Researcher: A lone tryptophan sits in a mostly helical site on this tetratricopeptide repeat protein from Bacteroidales. What does a nanobody need to bind there?

The target is: MTLPTEITHLIDKNEIEEAIVAITRLIENSHDNACLFFERGRLFWRLERRRDAISDYARAAELDPSSPAAEALEQAMTIMQFYDKSRYNP

The starting nanobody is: QVQLQESGGGLVQAGGSLRLSCAASGRTSSLLIMGWFRQAPGKEREFVAAIASEFGYTNYADSVKGRFTISRDNAKNTVYLQMNSLKPEDTAVYYCAAPASRGRSSASLYWGQGTQVTVSS

Structure prediction before any mutation:
């Protein structure tokens, strides 16, 4: 499933917060759509709202295990964990 | 087992640029994340930047955002750190690192040997 053209236009214009609001309205009407959660998670990541992105990726992967969200979740969590290693002294 | 080899360090004047490279060899197929840390004398090692193998995920320390860019060539198993607008406080040994395992568990990192970057004022 692809995002509506209005939302992709918002993303292309770097109006990410507006795109998130629009996707959130779609989710309210179709709360079992894994694609919508995955795409909102990508936008949250662009805003550095990493916990929100991880939450959406997790929901998308739960709804559709074949979704790219499962790998996106793993990589997002790993890069967050990698940051925490910055206090490690070898 | 994975080996990481840094290159590209050196002496540069403030405001200058350097590009570091880190080539991974060995069992590289599981390296989801690669990145850079640095350690100045008498200070703790600190995170600089990281990049994921897919999805375009990057992460930067606040002190380097806008000046440093991390990139990756998966075919060569190589990650790059483009360092622009260098400041004396960027002087450090820069280490390439990668997680030894996947998932959320605390895992050891593979480390390179380090490459010295010195920024003169």
């Amino acid at each position: 499933m692809t995002l509506p053209t209005e939302i992709t236009h918002l993303i292309d214009k770097n109006e990410i917060e507006e795109a998130i609001v629009a996707i959130t309205r779609l989710i309210e009407n179709s709360h079992d759509n894994a694609c919508l959660f995955f795409e909102r998670g990508r936008l949250f990541w662009r805003l550095e709202r990493r916990r929100d992105a991880i939450s959406d990726y997790a929901r998308a992967a739960e709804l559709d295990p074949s979704s790219p969200a499962a790998e996106a979740l793993e990589q997002a969590m790993t890069i967050m964990q990698f940051y925490d290693k910055s206090r490690y002294n070898p | 087992q994975v080996q990481l080899q840094e290159s590209g360090g050196g002496l540069v004047q403030a405001g200058g640029s350097l590009r570091l490279s880190c080539a991974a060899s060995g069992r590289t197929s599981s390296l989801l994340i690669m990145g850079w840390f640095r350690q100045a004398p008498g200070k703790e090692r600190e995170f600089v930047a990281a990049i994921a193998s897919e999805f375009g995920y990057t992460n930067y320390a606040d002190s380097v955002k806008g000046r440093f860019t991390i990139s990756r060539d998966n075919a060569k198993n190589t990650v790059y750190l483009q360092m622009n607008s260098l400041k004396p406080e960027d002087t450090a040994v820069y280490y390439c690192a990668a997680p030894a395992s996947r998932g959320r568990s605390s895992a050891s990192l593979y480390w390179g040997q380090g490459t010295q970057v010195t920024v003169s004022s």

Modeller: Every structure and change in binding here is computed from modelled interfaces, not measured. Numbering runs sequentially along each chain. Mutations are always in the binder, and the residues they contact are the target's.

Researcher: Does P99K+S106G+A107I, all in CDR3, gain or lose affinity relative to the start?

Modeller: The start has no reliable pose, so its contacts are unknown. The mutant is predicted to lose affinity. It cannot be placed reliably either, so no contact explains the loss, and the start remains the incumbent.

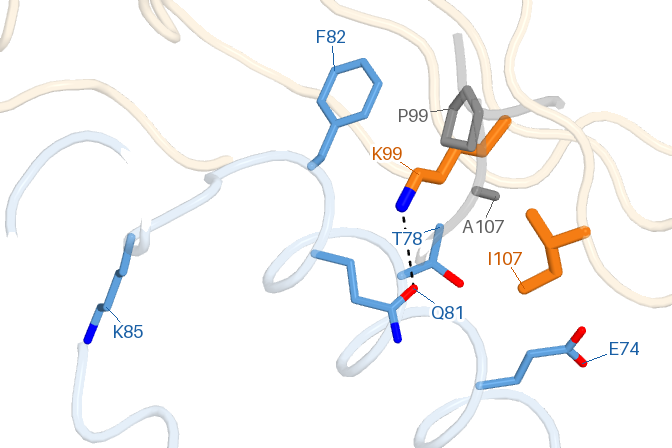
P99K and A107I near target E74, T78, Q81, F82 and K85, with old side chains gray, new ones orange and target residues blue. Throughout, dashed lines are the polar contacts of just the one model drawn; some don't hold up in repeat predictions, and the text doesn't count them.

Researcher: Verdict on Y57M+P99K+S106G, spanning CDR2 and CDR3?

Modeller: Beneficial in the prediction, and it becomes the incumbent. A defined pose appears, with binder M57 against target W45, A72, Q75 and A76. K99 lies against T78 and F82 and hydrogen-bonds to Q81, while G106 makes no lasting contact. Flexible, nonpolar methionine plausibly suits the patch beside the tryptophan, but this mutant also differs from the previous one in lacking A107I, so Y57M cannot take sole credit.

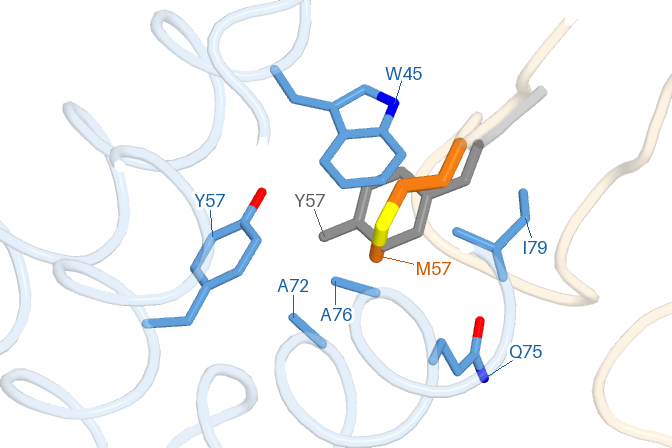
Binder Y57M among target W45, Y57, A72, Q75, A76 and I79.

Researcher: Would ordering E54S give me a better binder?

Modeller: E54 in CDR2 rests on Q75, makes a backbone hydrogen bond to it, and sits near the similarly negative E71. I'd expect an equivalent binder. Serine keeps the backbone bond and hydrogen-bonds to E71, so lost packing may offset the relief from repulsion.

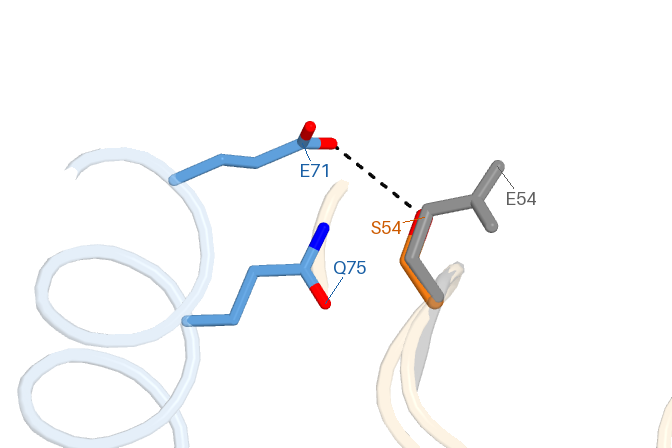
E54S beside target E71 and Q75.

Researcher: Where does M34S+S53A+G56D stand against the incumbent?

Modeller: M34 in CDR1 grazes F82; in CDR2, S53 hydrogen-bonds to Q75 and G56 has no stable partner. Predicted binding is level. S34 still grazes F82, A53 only brushes Q75, and D56 finds no partner. The serine's bond seems dispensable, unless the other mutations compensate.

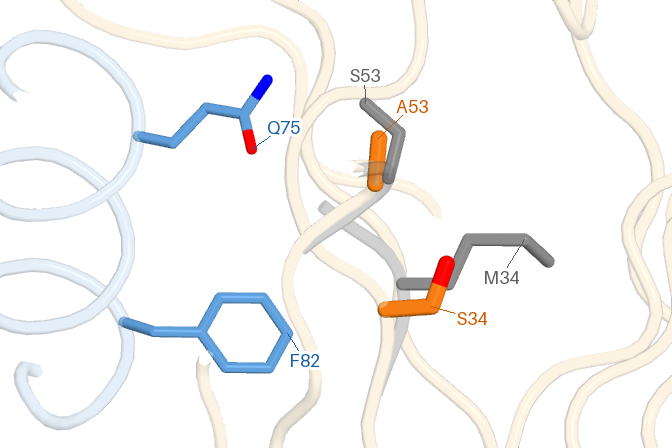
S53A and M34S with target Q75 and F82.

Researcher: Does I51R+K99R+R102Y gain or lose affinity?

Modeller: I51 in CDR2 skims I79, R102 in CDR3 skims E74, and K99 contacts T78, Q81 and F82. Neither gain nor loss is predicted. R51 still skims I79, R99 keeps only T78, and Y102 has no regular contact. Lysine's bond to Q81 therefore looks nonessential.

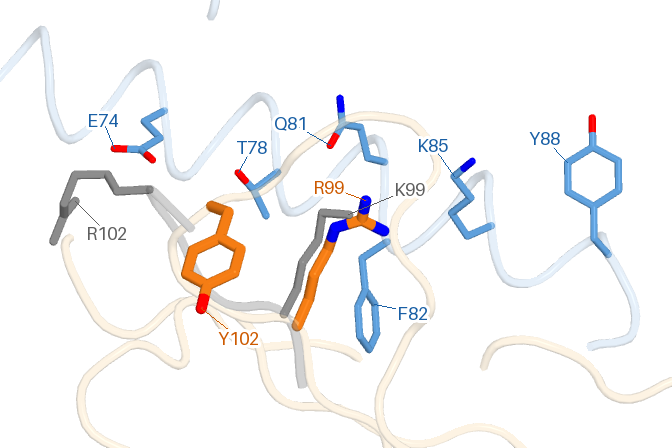
K99R and R102Y near target E74, T78, Q81, F82, K85 and Y88.

Researcher: Verdict on A50S+E54F+K99I?

Modeller: A50 in CDR2 sits against I79 and F82, while E54 and K99 provide bonds to Q75 and Q81. The set is predicted to be strongly detrimental, and no dependable pose remains. A hydroxyl against a nonpolar patch could be costly, as could swapping two charged residues for greasy ones, but the effects cannot be separated.

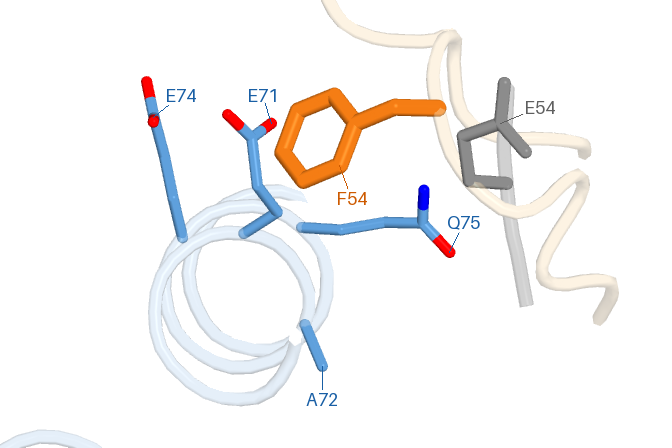
E54F near target E71, A72, E74 and Q75.

Researcher: Would I33A give me a better binder?

Modeller: I33 in CDR1 packs against T78, I79 and F82. No, the prediction is an equivalent binder. Alanine retains only F82, and the S53 bond to Q75 and A97 contact with F82 disappear. The contacts don't explain why those losses are tolerated.

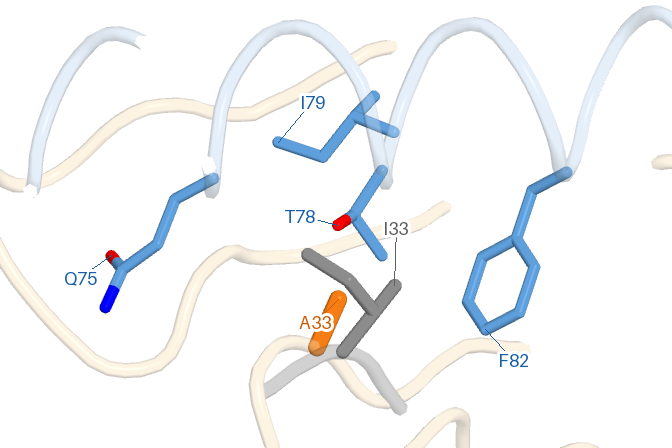
I33A facing target Q75, T78, I79 and F82.

Researcher: Where does S105G stand?

Modeller: S105 in CDR3 has no persistent target contact. The mutant is level with the incumbent in modelled binding. Glycine has none either, so the position probably lies outside the interface.

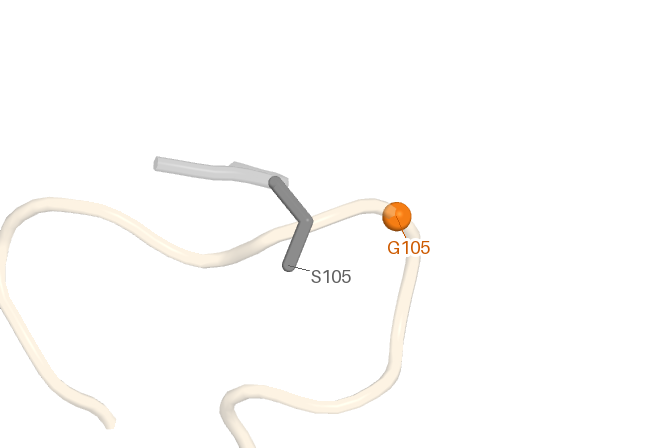
S105G, with the old binder laid onto the new pose and no target residue close enough to draw.

Researcher: Does I33F+A97E+R102F gain or lose affinity?

Modeller: I33 meets T78, I79 and F82, A97 in CDR3 also meets F82, and R102 brushes E74. A large loss is predicted, and the pose becomes uncertain. Phenylalanine at 33 may crowd the helix, or glutamate may bury a charge beside target F82; neither is tested alone.

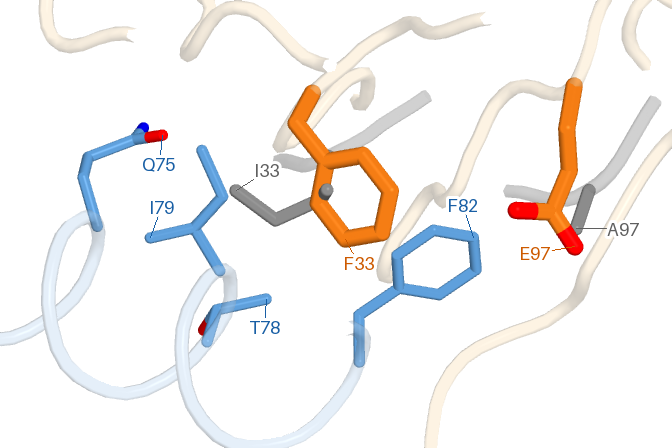
I33F and A97E near target Q75, T78, I79 and F82.

Researcher: Verdict on R102H?

Modeller: R102 has just that glancing contact with E74. The computed effect is neutral. Histidine touches E74 equally lightly, suggesting that arginine's charge contributes little.

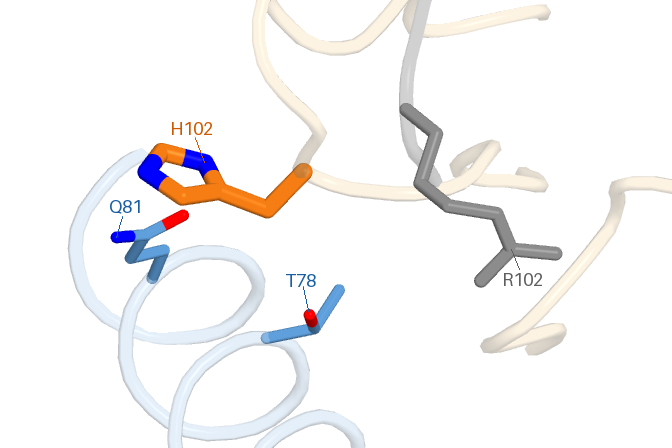
R102H near target T78 and Q81, with the old binder laid onto the new pose.

Researcher: Would ordering A98K+R102I+L109M improve my binder?

Modeller: In CDR3, A98 grazes F82, R102 grazes E74, and L109 leans on F82 and Y88. No, expect equivalent binding. K98 still grazes F82, and I102 gains packing on M77 and Q81 plus a backbone hydrogen bond to T78. M109 keeps only F82, and binder E54 no longer sits close to E71. The gains and losses may cancel, or simply matter little.

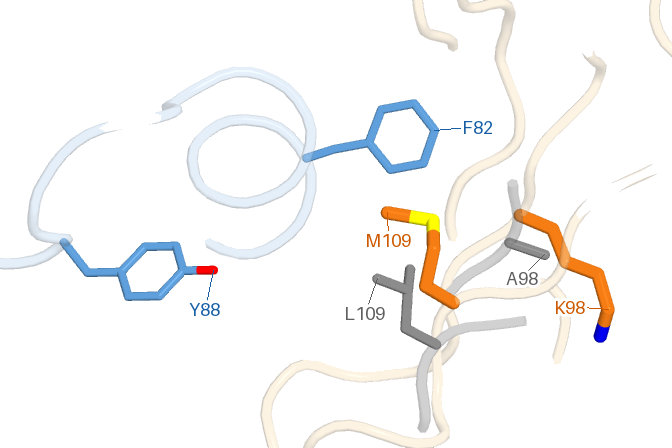
L109M and A98K with target F82 and Y88.

Researcher: Where does L32N stand against the incumbent?

Modeller: L32 in CDR1 lies across E74 and T78. The prediction puts the mutant level. Asparagine rests on Q75 instead, and binder E54 again loses its proximity to E71. This fairly polar stretch of helix seems to accept either side chain.

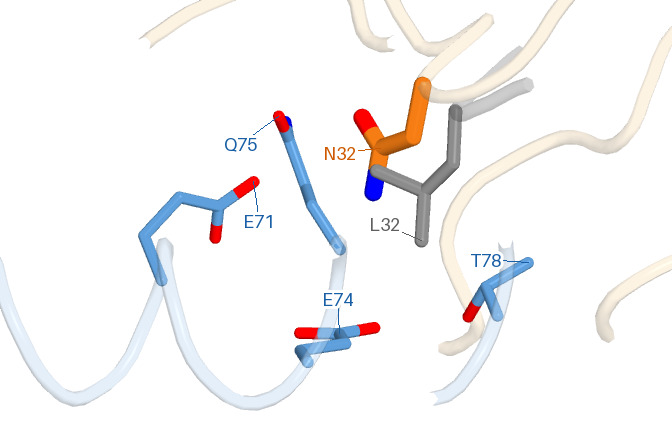
L32N beside target E71, E74, Q75 and T78.

Researcher: Does I33A+S53A+E54S gain or lose affinity?

Modeller: I33 contacts T78, I79 and F82, S53 and E54 both bond to Q75, and E54 is near E71. The mutant gains predicted affinity and becomes the incumbent. A33 keeps T78 and F82, A53 and S54 make backbone hydrogen bonds to Q75, and S54 adds bonds to E71 and Q75. Since I33A and E54S are each neutral alone, the smaller residues may work together to seat the loops around target Q75.

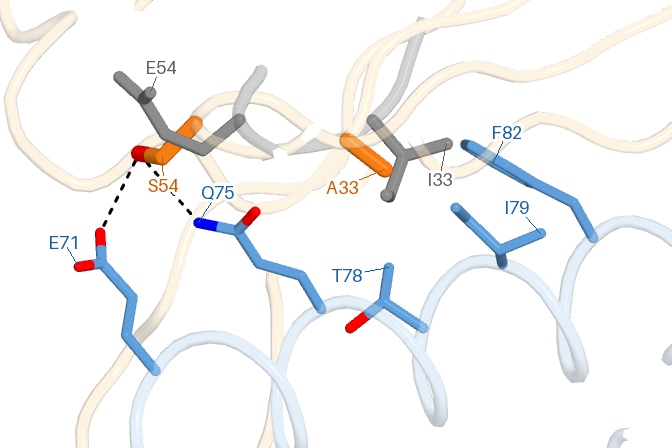
I33A and E54S along target E71, Q75, T78, I79 and F82.

Researcher: Verdict on M34S+S101A?

Modeller: M34 only skims F82, and S101 in CDR3 only skims E74. The pair is predicted to be beneficial and is carried forward. Both light contacts persist. Elsewhere, binder N59 gains packing against R50, while A33 loses F82, A53 its bond to Q75, and S54 its bond to E71. These contacts offer no clear reason for the gain.

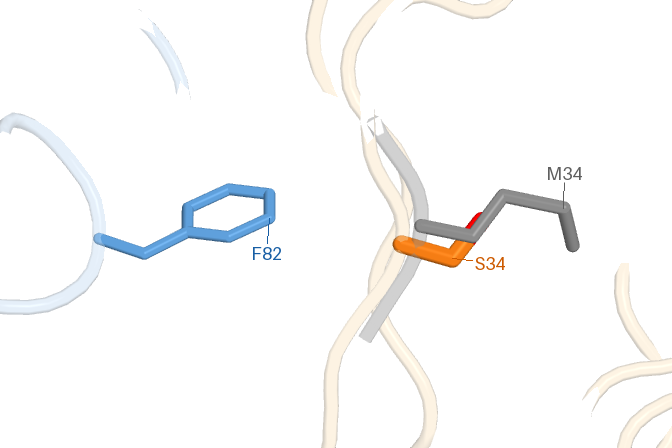
M34S beside target F82.

Researcher: Would ordering G56D alone give me a better binder?

Modeller: G56 has no consistent contact with the target. Yes, a better binder is predicted, and it is the new incumbent. D56 has no partner either, but binder F37 gains S86, A53 regains its backbone bond to Q75, and N59 loses Y83. The effect may be indirect, through the shape of CDR2, and may depend on context, since the earlier mutant containing G56D is neutral.

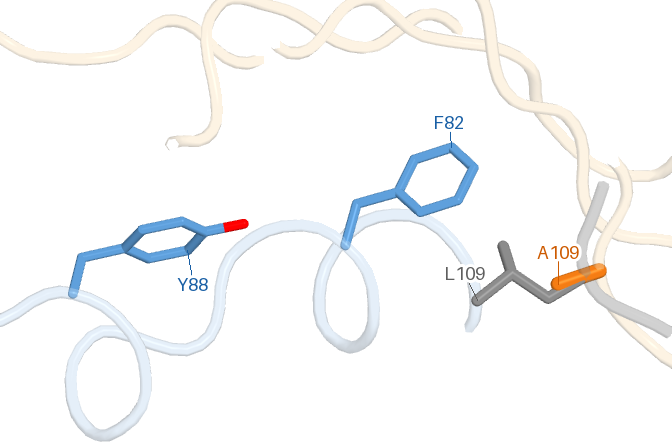
L109A near target F82 and Y88.

Researcher: Where does G35Y+A50T stand?

Modeller: G35 in CDR1 brushes F82, and A50 fits against I79 and F82. The mutant falls behind in predicted binding. Y35 packs against F82, T50 keeps only I79, and the pose shifts. Binder S54 regains its bond to E71, but A33 loses T78, F37 loses S86 and F47 loses Y83. The added bulk probably displaces the helix.

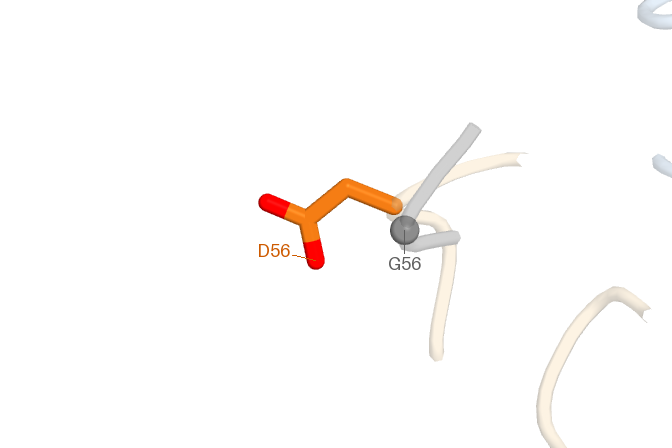
G56D, with no target residue close enough to draw.



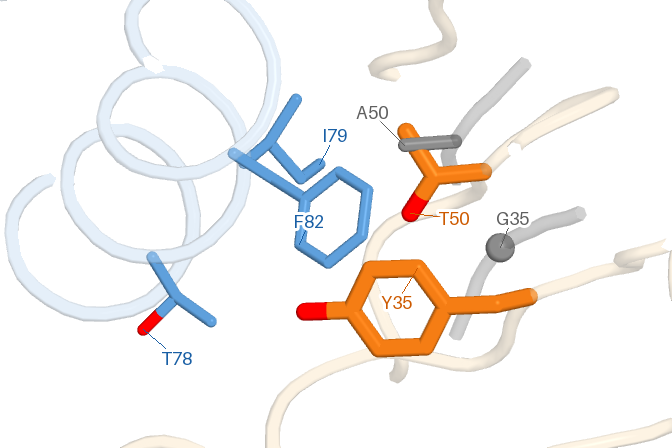
A50T and G35Y facing target T78, I79 and F82.

Researcher: Going back to the incumbent just before G56D, does L109A gain or lose affinity there?

Modeller: L109 rests against F82. Neither gain nor loss is predicted, so leucine stays. Alanine gives up that contact while binder A33 regains F82, which may compensate.

Researcher: And on the incumbent carrying G56D, verdict on L31I+G103P+L109S?

Modeller: L31 in CDR1 and G103 in CDR3 have no stable partners, while L109 contacts F82. The prediction is neutral. None of the new residues holds a contact. Binder A33 regains F82, F37 loses S86, and K99 trades its hydrogen bond to Q81 for packing. Again, leucine at 109 appears dispensable.

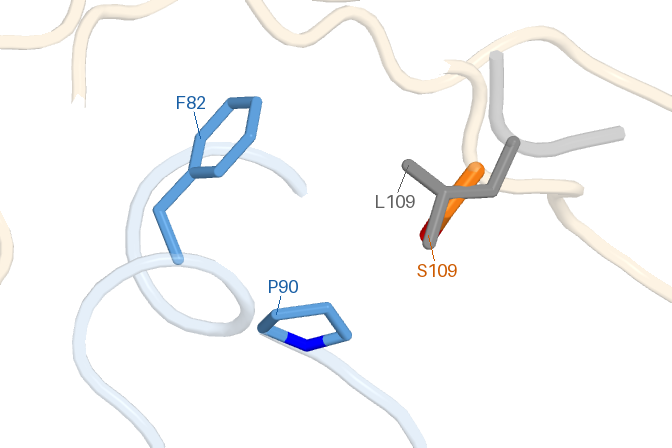
L109S near target F82 and P90.

Researcher: Which design is best overall?

Modeller: The one carrying I33A+M34S+S53A+E54S+G56D+Y57M+P99K+S101A+S106G. It is predicted to bind far better than the start, with moderate confidence in its interface.

Its sequence is: QVQLQESGGGLVQAGGSLRLSCAASGRTSSLLASGWFRQAPGKEREFVAAIAASFDMTNYADSVKGRFTISRDNAKNTVYLQMNSLKPEDTAVYYCAAKAARGRSGASLYWGQGTQVTVSS

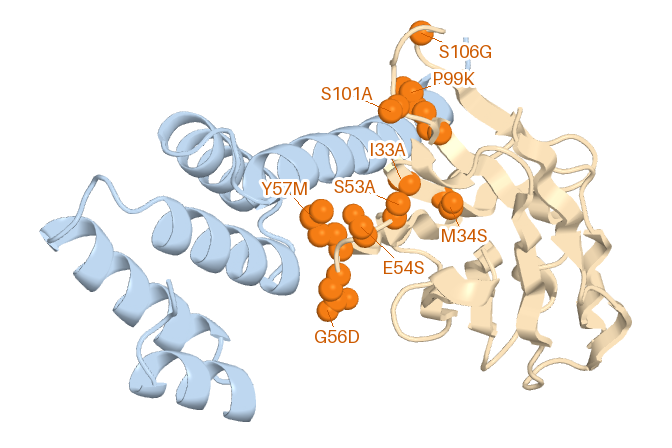
The final complex, with the target pale blue, the binder pale orange and side chains that differ from the start as orange spheres.

Researcher: What does this target want from a binder?

Modeller: The predictions favor nonpolar cover for two patches. Binder M57 covers target W45, A72 and A76, with F55 alongside on F38 and P68. Binder A50 meets I79 and F82, and the framework aromatics F37 and F47 also surround F82, joined by K99.

They also favor small residues at binder 33, 53 and 54 in combination, with the latter two hydrogen-bonding to target Q75. Further polar links join binder T58 to W45, N59 to R50 and K65 to E48, though no mutant probes them. D56 and the pair of S34 and A101 seem to help indirectly, while positions 102, 105 and 109 tolerate change.

The mutations to avoid are those adding bulk or polarity where binder 33, 35, 50 and 97 face target I79 and F82. That warning rests on combined mutants, but the predictions favor keeping those positions small and nonpolar.